# Side-chain edits at the interface of a minibinder and a response regulator

Target, a response regulator from Chitinophagaceae (possibly one domain of it): MLKYKKIVLVDDDADDRQIFDEILREIDPEAEVVNAENGLEMVAMLDKMPDDQLPDMIILDQNMPKMTGKESLVFLKESPRYKSISTIVYSTYQVKDFYQECLELGAQDVVAKPDTIQAYREMIEQFLVAH

Starting design, a 77-residue minibinder: MSEAEAERRAINWVALVNYDYFLKNIGYVSPELAAEFSEAFREIFAAESDDAKERAWEKYLRVFSRVMREIREKRRQ

Backbone model:
């Protein structure tokens, strides 16, 4: 059972989005998963949502066109409407400064971006599943 | 609303919010970089075409990345 009812994944890579969706459907077919391809699309999507339909969790890829994960994080945490939404950033880089920067900006956590289906499953089990 | 209009609205909103973050931290930013970022911000709202707005947005983000770096570096001192 996922601990979140509505998750937004922000990632420009269609394969990554598909893997994420497939694993989440296996774990909790009733959870709502919504995708955006970049930070600007995420912003437009959130603006259309009523307050009671805002996501419980946003997962941000750092490396996106038009608006990076870190830039999106600043937007979310400086916006009173969105700052309480739990946010995880993932990146192909495991750099200590990037981790600390995102935590200081308000991310719940920063994780290495998975590169296999099994690694995606492990990340989802660790951060999104209730224990 | 069209996809293009939604994107222009999103650019404006993010630019305003992230500019406010910069203003709250302006004491950590060199005067030269602060002036550069303020000009990039103004260019977003002065843009008269979608192409000009996209170019202004790309510039804004490049400068903002440098702004965020200076803020972090100065806070660590």
């Amino acid at each position: 059972m996922l601990k979140y009812k509505k998750i937004v994944l922000v990632d420009d890579d269609a394969d990554d989005r598909q893997i994420f969706d497939e694993i989440l459907r296996e774990i909790d077919p009733e959870a709502e998963v919504v995708n955006a391809e970049n930070g600007l699309e995420m912003v437009a999507m959130l603006d259309k949502m009523p307050d009671d339909q805002l996501p419980d969790m946003i997962i941000l890829d750092q490396n996106m066109p038009k608006m990076t994960g870190k830039e999106s994080l600043v937007f979310l945490k400086e916006s009173p409407r969105y700052k309480s939404i739990s946010t995880i950033v993932y990146s192909t880089y495991q750099v200590k400064d990037f981790y600390q920067e995102c935590l200081e900006l308000g991310a719940q956590d920063v994780v290495a971006k998975p590169d296999t289906i099994q690694a995606y499953r492990e990340m989802i089990e660790q951060f999104l599943v209730a224990h | 609303m069209s996809e293009a209009e939604a994107e222009r609205r999103a650019i404006n909103w993010v630019a305003l919010v992230n500019y406010d973050y910069f203003l709250k931290n302006i004491g950590y930013v060199s005067p030269e970089l602060a002036a550069e970022f303020s000009e990039a911000f103004r260019e977003i709202f002065a843009a008269e075409s979608d192409d000009a707005k996209e170019r202004a947005w790309e510039k804004y983000l490049r400068v903002f990345s440098r702004v965020m770096r200076e803020i972090r570096e100065k806070r660590r001192q």

The site on the target is mostly helical. It combines nonpolar residues (Leu40, Val43, Ala44, Met67, Val74 and Phe75) with charged ones, including Asp47, Lys66, Glu71, Glu78, Asp97 and Glu104. The binder meets it with helices 1 and 3, and every edit below is to the binder. All structures and effects come from comparing computed models, not from measurement.

## The middle of helix 3

Following Leu61Ala, the complex shows greatly improved predicted binding. Leu61 packs against the target's Glu71, whereas alanine only grazes that residue and Lys66. Further along helix 3, Arg72 gains a hydrogen bond to the backbone of the target's Asp97. Removing a bulky nonpolar group from beside a carboxylate may let the helix settle more comfortably. This candidate becomes the best design so far.

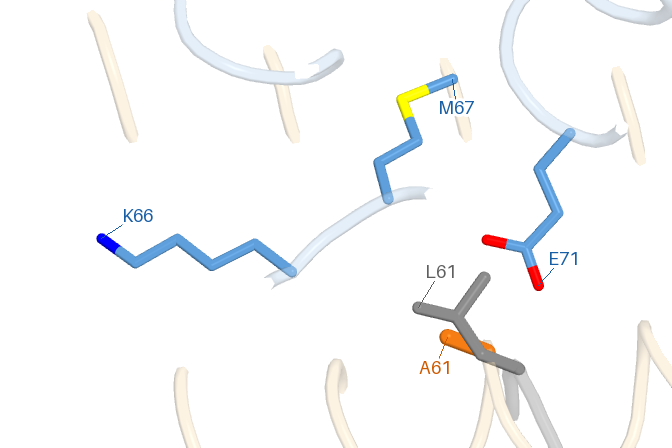
Leu61Ala near the target's Lys66, Met67 and Glu71, with the old side chain gray, the new one orange and target residues blue. Each close-up shows one of several predicted models, with close polar atoms joined by dashes; the text counts only contacts that most of the models share.

## Contacts around the target's Ala44, Asp47 and Val74

Once Ala6Leu, Asn18Glu and Phe64Thr are introduced, the design is expected to bind far more weakly, and it has no reliable modelled pose. Before the edits, Ala6 lies at the fringe of the target's Ala44 and Lys48, Asn18 brushes Glu71, Val74 and Phe75, and Phe64 rests on Val74. A new negative charge near Glu71 and the loss of an aromatic ring are both plausible costs, but they cannot be separated.

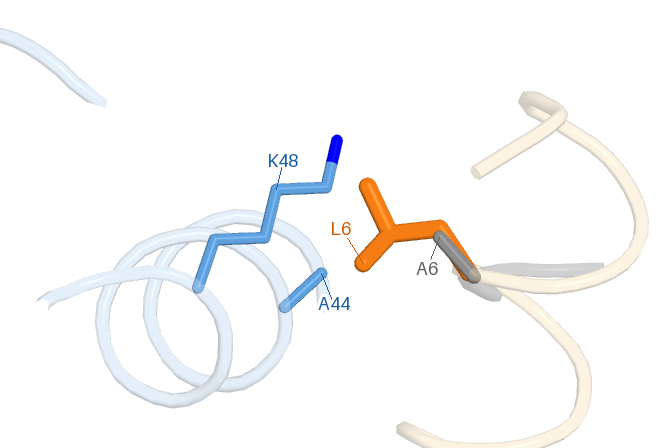
Ala6Leu, overlaid on the earlier design's pose, with the target's Ala44 and Lys48.

If the binder acquires Ala10Phe, the complex is predicted to be far less stable. Ala10, on helix 1, sits against the target's Val43 and Ala44, and with phenylalanine there the binder cannot be placed with confidence. A space that suits a methyl group probably has no room for a ring.

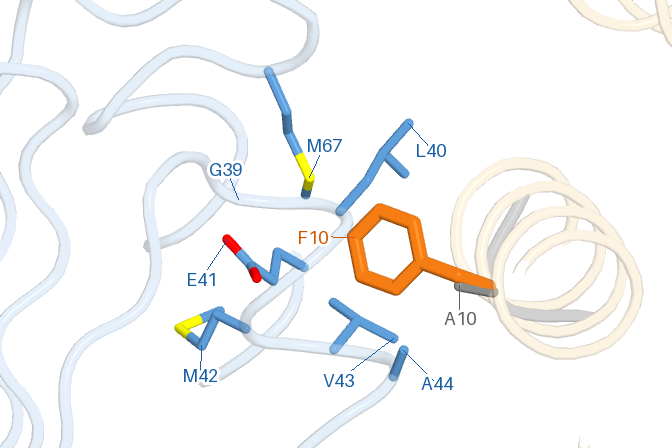
Ala10Phe, overlaid on the earlier design's pose, with target residues including Leu40, Val43 and Ala44.

Against the best design so far, the candidate with Glu7Asp, Trp13Met and Phe64Trp loses on predicted affinity. Aspartate, one carbon shorter than Glu7, no longer forms the salt bridge to the target's Lys66. Met13 keeps the tryptophan's contact with Asp47 but trades Phe75 for Val43, while Trp64 adds Glu71 to its contact with Val74. The lost salt bridge may contribute, although no edit is tested alone.

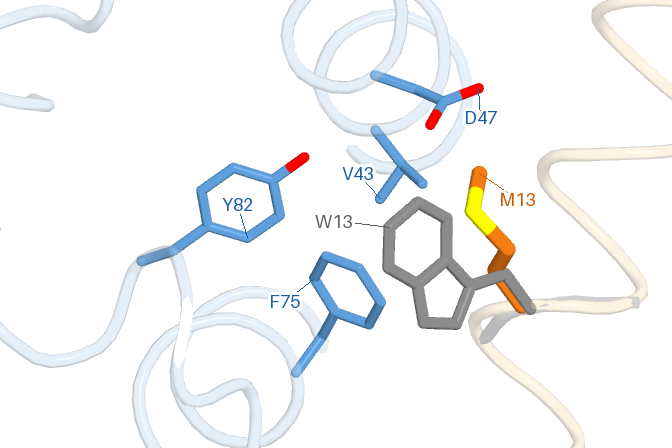
Trp13Met with the target's Val43, Asp47, Phe75 and Tyr82.

## The target's Lys66 loop

With Trp57His, the binder's modelled hold on the target is looser. Trp57, on helix 3, lies against the target's Leu40 and Met67 and hydrogen-bonds to the backbone of Lys66. Histidine preserves that bond and the Leu40 contact but loses Met67. The broad nonpolar face of the indole therefore appears to matter in its own right.

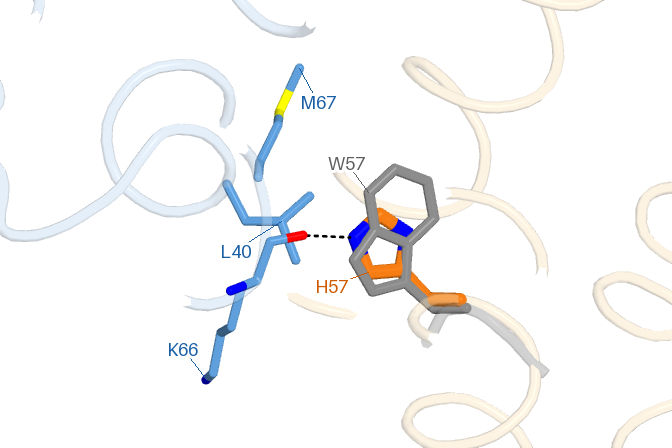
Trp57His with the target's Leu40, Lys66 and Met67.

Following Glu7Asn, Arg9Tyr and Trp57Lys, predicted binding is severely impaired, and no dependable pose emerges. The edits remove the charges that pair Glu7 with the target's Lys66 and Arg9 with its Asp47. They also replace the indole at Leu40 and Met67 with a flexible, positively charged chain. Any of these changes could contribute.

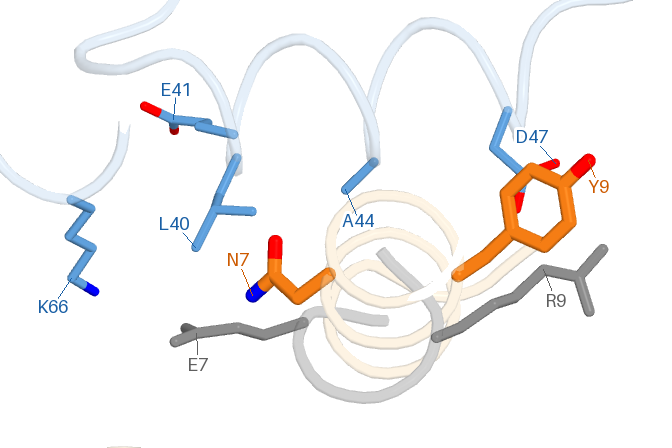
Arg9Tyr and Glu7Asn, overlaid on the earlier design's pose, with target residues including Asp47 and Lys66.

## Along helix 1

Once Lys24Met is introduced, the design becomes a weaker binder in the model. Lys24 forms a salt bridge with the target's Glu78, which methionine hardly contacts, and the binder's Trp13 also loses its packing against Asp47. Methionine is similar to lysine in length, so the missing charge is the likely cause. Lys24Met is not kept.

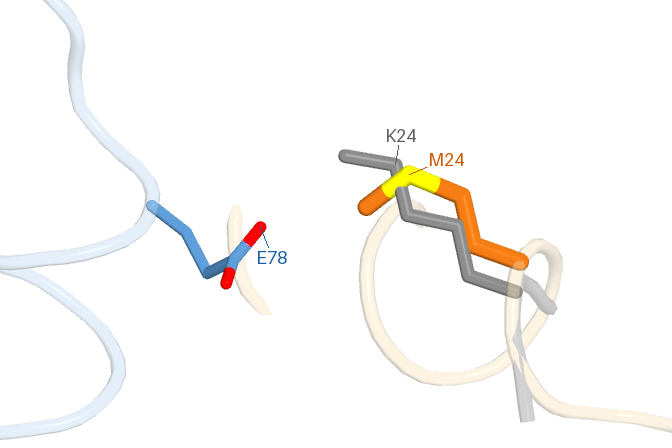
Lys24Met with the target's Glu78.

With Ala10Gln, Ile11Met and Ser65His, the complex is expected to be much less stable, and the binder's placement becomes uncertain. In the best design so far, Ala10 meets the target's Val43 and Ala44, Ile11 meets Leu40, and Ser65 on helix 3 only skims Glu71. Crowding at position 10 would be consistent with the phenylalanine result, but the other two edits may share the blame.

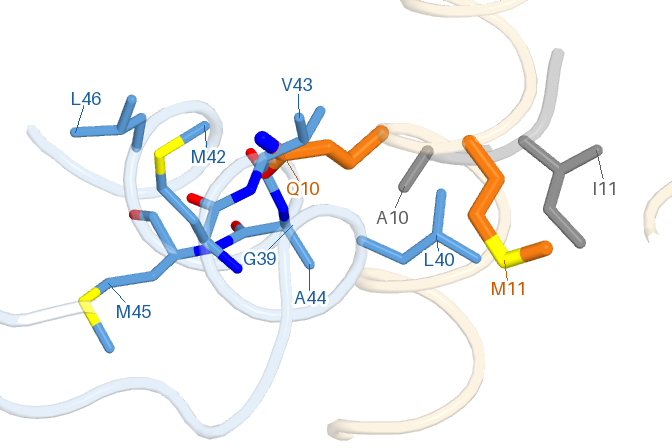
Ala10Gln and Ile11Met, overlaid on the earlier design's pose, with target residues including Leu40, Val43 and Ala44.

Against the best design so far, the Tyr21Gly candidate loses heavily on predicted affinity and yields no trustworthy pose. Tyr21 lies across the target's Val74 and Glu78. Glycine offers no side chain to cover that surface and tends to destabilize helices, so the loss may reflect both poorer packing and a less ordered helix 1.

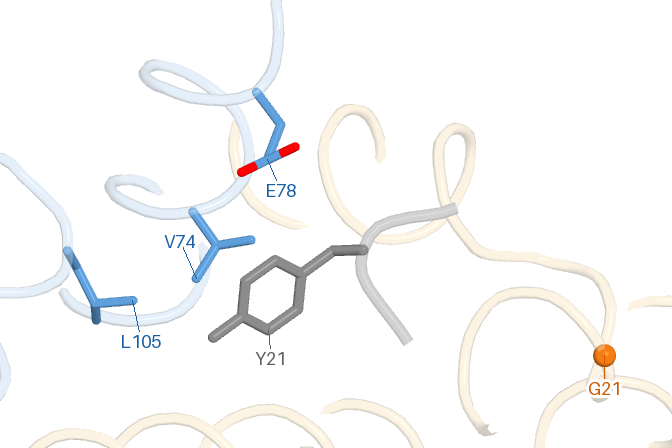
Tyr21Gly, overlaid on the earlier design's pose, with the target's Val74, Glu78 and Leu105.

## Contacts around the target's Asp47 and Phe75

With Arg9Ile, Asn18Leu and Met68Leu, the computed hold on the target is far looser, with no convincing pose. Isoleucine cannot reproduce the salt bridge from Arg9 to the target's Asp47. Leucine replaces a polar amide near Glu71, Val74 and Phe75 at position 18, and a methionine resting on Lys70 and Val74 at position 68. This candidate cannot show which change matters most.

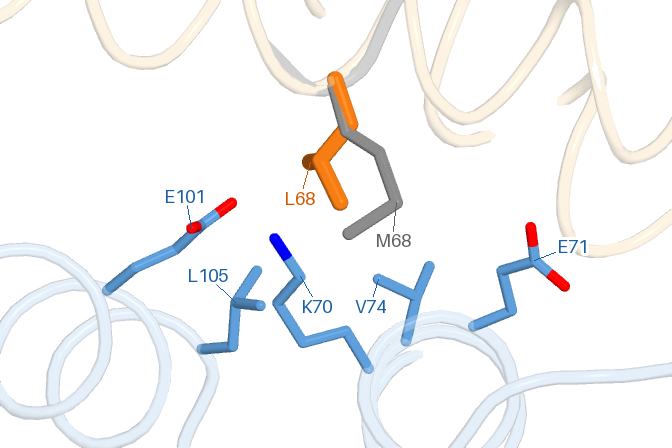
Met68Leu, overlaid on the earlier design's pose, with target residues including Lys70 and Val74.

Following Trp13Gln, the complex shows a large improvement in predicted binding. The tryptophan packs against the target's Asp47 and Phe75. Glutamine gives up Phe75, lies against Val43 and Asp47, and hydrogen-bonds to Asp47. An amide that satisfies this carboxylate seems to suit the site better than a bulky ring. The gain comes even though the binder's Tyr21 loses contact with Val74 and its Arg72 loses the packing and backbone hydrogen bond at Asp97. The best design so far now carries Leu61Ala and Trp13Gln.

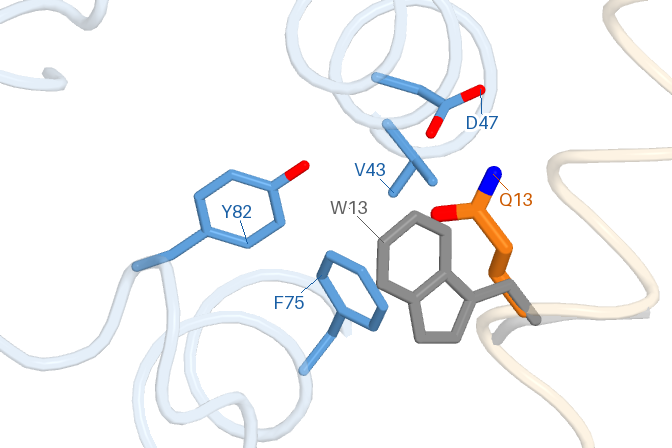
Trp13Gln with the target's Val43, Asp47, Phe75 and Tyr82.

## The end of helix 3

Once Arg76His is introduced, the design is predicted to bind about as tightly as before. Arg76 forms a salt bridge with the target's Asp97, whereas histidine makes a hydrogen bond to Glu104. One polar interaction apparently compensates for the other at this acidic edge of the site. The best design so far retains Arg76.

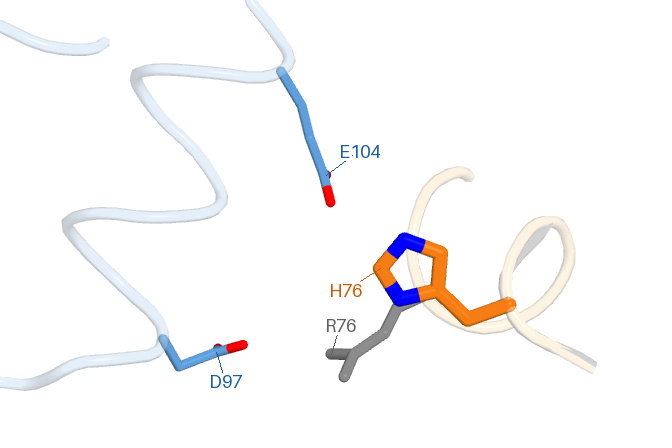
Arg76His with the target's Asp97 and Glu104.

## The nonpolar face of helix 1

If the binder acquires Ala10Leu, the modelled complex is far less stable. Ala10 now touches the target's Leu40, Val43 and Ala44, and leucine keeps only the last two. The binder's Gln13 loses its contacts with Val43 and Asp47, including the hydrogen bond, and its Asp20 approaches the like-charged Glu78. New packing by Tyr21 on the target's Val74 and by Trp57 on its Lys66 does not compensate. The larger side chain probably wedges helix 1 out of position.

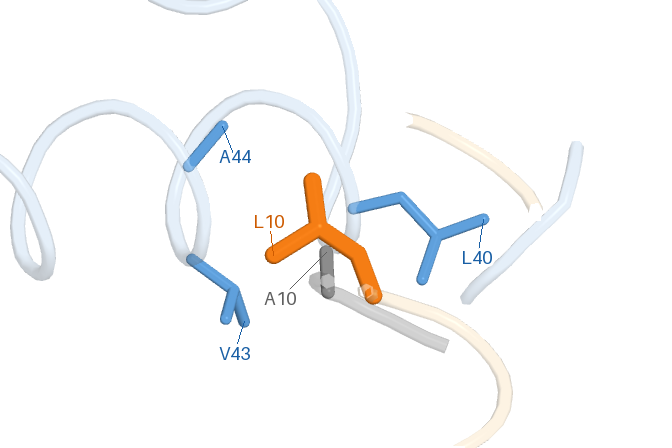
Ala10Leu with the target's Leu40, Val43 and Ala44.

Against the best design so far, the Val17Tyr candidate loses on computed affinity. Tyrosine retains the valine's contacts with the target's Phe75 and Glu78 and extends to Ser79 and Pro80. The binder's Gln13 and Asn18 also gain contacts with Phe75, including a hydrogen bond from Asn18 to its backbone, while Ala10 loses touch with the target's Leu40. These mostly added contacts do not readily explain the decline.

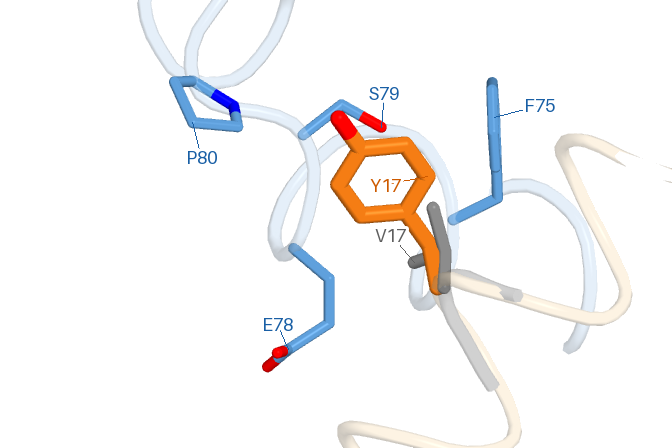
Val17Tyr with the target's Phe75, Glu78, Ser79 and Pro80.

## Helix 3 and the target's Asp97–Glu104 patch

With Met68Leu, Arg72Tyr and Arg76His, the predicted hold on the target is tighter. Leu68 packs on the target's Lys70 and Val74, as methionine does. Arg72 forms salt bridges with Asp97 and Glu104 and touches Glu101, whereas tyrosine lies against Asp97, Gln100 and Glu101 and hydrogen-bonds to Gln100. His76 again exchanges the Asp97 salt bridge for a hydrogen bond to Glu104, and the binder's Tyr21 regains the target's Val74.

Arg76His alone makes little difference, which suggests a role for the other two edits or for the combination, but neither is isolated. The result does indicate that this acidic patch can be engaged without salt bridges. All three edits join the best design so far.

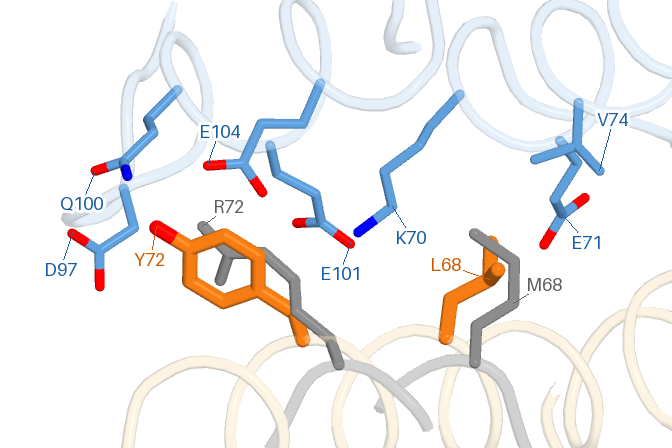
Arg72Tyr and Met68Leu with target residues including Lys70, Val74, Asp97, Gln100 and Glu101.

## Contacts around the target's Leu40 and Glu71

Following Ile11His, the complex shows impaired predicted binding. Both side chains pack against the target's Leu40, so the contacts alone do not account for the difference. A polar imidazole may simply be a poorer partner for leucine than a branched hydrocarbon. Ile11 is retained.

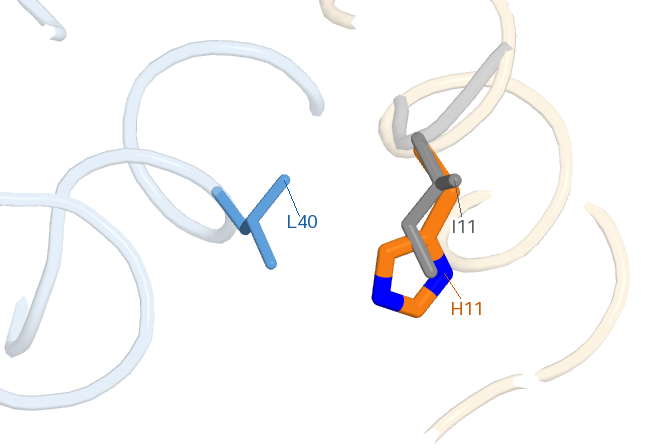
Ile11His with the target's Leu40.

Once Glu7Tyr, Ala61Arg and Leu68Glu are introduced, the design is expected to be a much weaker binder, and its pose shifts. Tyr7 gives up the salt bridge to the target's Lys66 and lies against Leu40, Glu41 and Ala44. Arg61 forms a salt bridge with Glu71, which alanine scarcely reaches. Glu68 replaces packing on Lys70 and Val74 with a salt bridge to Lys70, but sits near the like-charged Glu101.

The binder's N-terminus picks up contacts with the target's Ala44 and Asp47, while Ala10 loses Ala44, and Gln13 loses Val43 and its hydrogen bond to Asp47. The new salt bridges apparently do not make up for the disturbed fit, though no single edit can be held responsible.

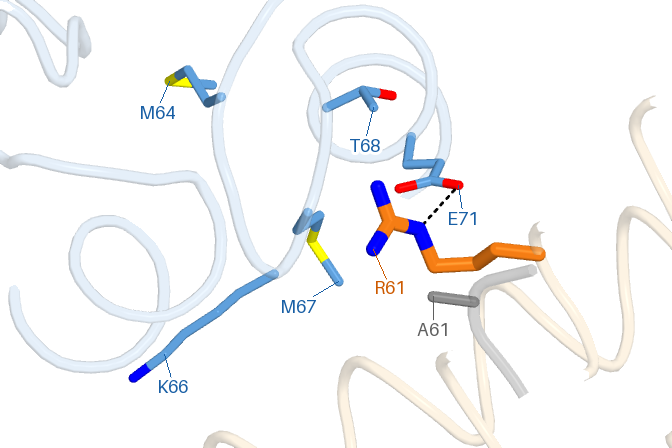
Ala61Arg with target residues including Lys66, Met67 and Glu71.

## The final design and what the target favors

The best design overall carries Trp13Gln, Leu61Ala, Met68Leu, Arg72Tyr and Arg76His. It is predicted to bind far better than the starting design, and its interface is modelled with confidence.

Final design: MSEAEAERRAINQVALVNYDYFLKNIGYVSPELAAEFSEAFREIFAAESDDAKERAWEKYARVFSRVLREIYEKRHQ

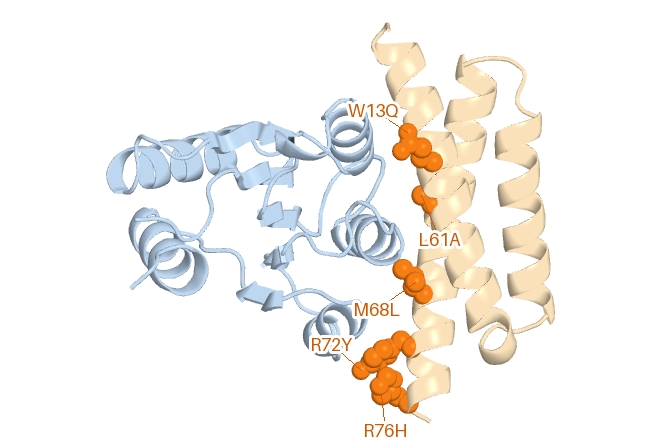
The final complex, with the target pale blue, the binder pale orange and side chains that differ from the start as orange spheres.

The predictions favor a closely fitted nonpolar center. On the binder, this means a small alanine at position 10 against the target's Leu40, Val43 and Ala44, a hydrophobic Ile11 on Leu40, and a compact Val17 on Phe75. Large aromatics are favored at Trp57, over the target's Leu40 and Met67, and at Tyr21, over Val74 and Glu78. The binder's Val14, Phe64 and Leu68 complete this packing, although none is tested alone.

Around that center, the models favor well-matched polar partners: Gln13 for the target's Asp47 and Lys24 for its Glu78. The salt bridges from the binder's Glu7 to Lys66 and from its Arg9 to Asp47 also appear worth keeping, but they are altered only alongside other edits. Near the target's Glu71, alanine is preferred to leucine at position 61. The Asp97–Glu104 patch accepts the hydrogen-bonding rings of the binder's Tyr72 and His76 in place of arginines.

The predictions argue against bulk at positions 10 and 17, histidine at 11 or 57, glycine at 21 and loss of the positive charge at 24. For this target, they favor side chains that fit the available space over those that merely add contacts.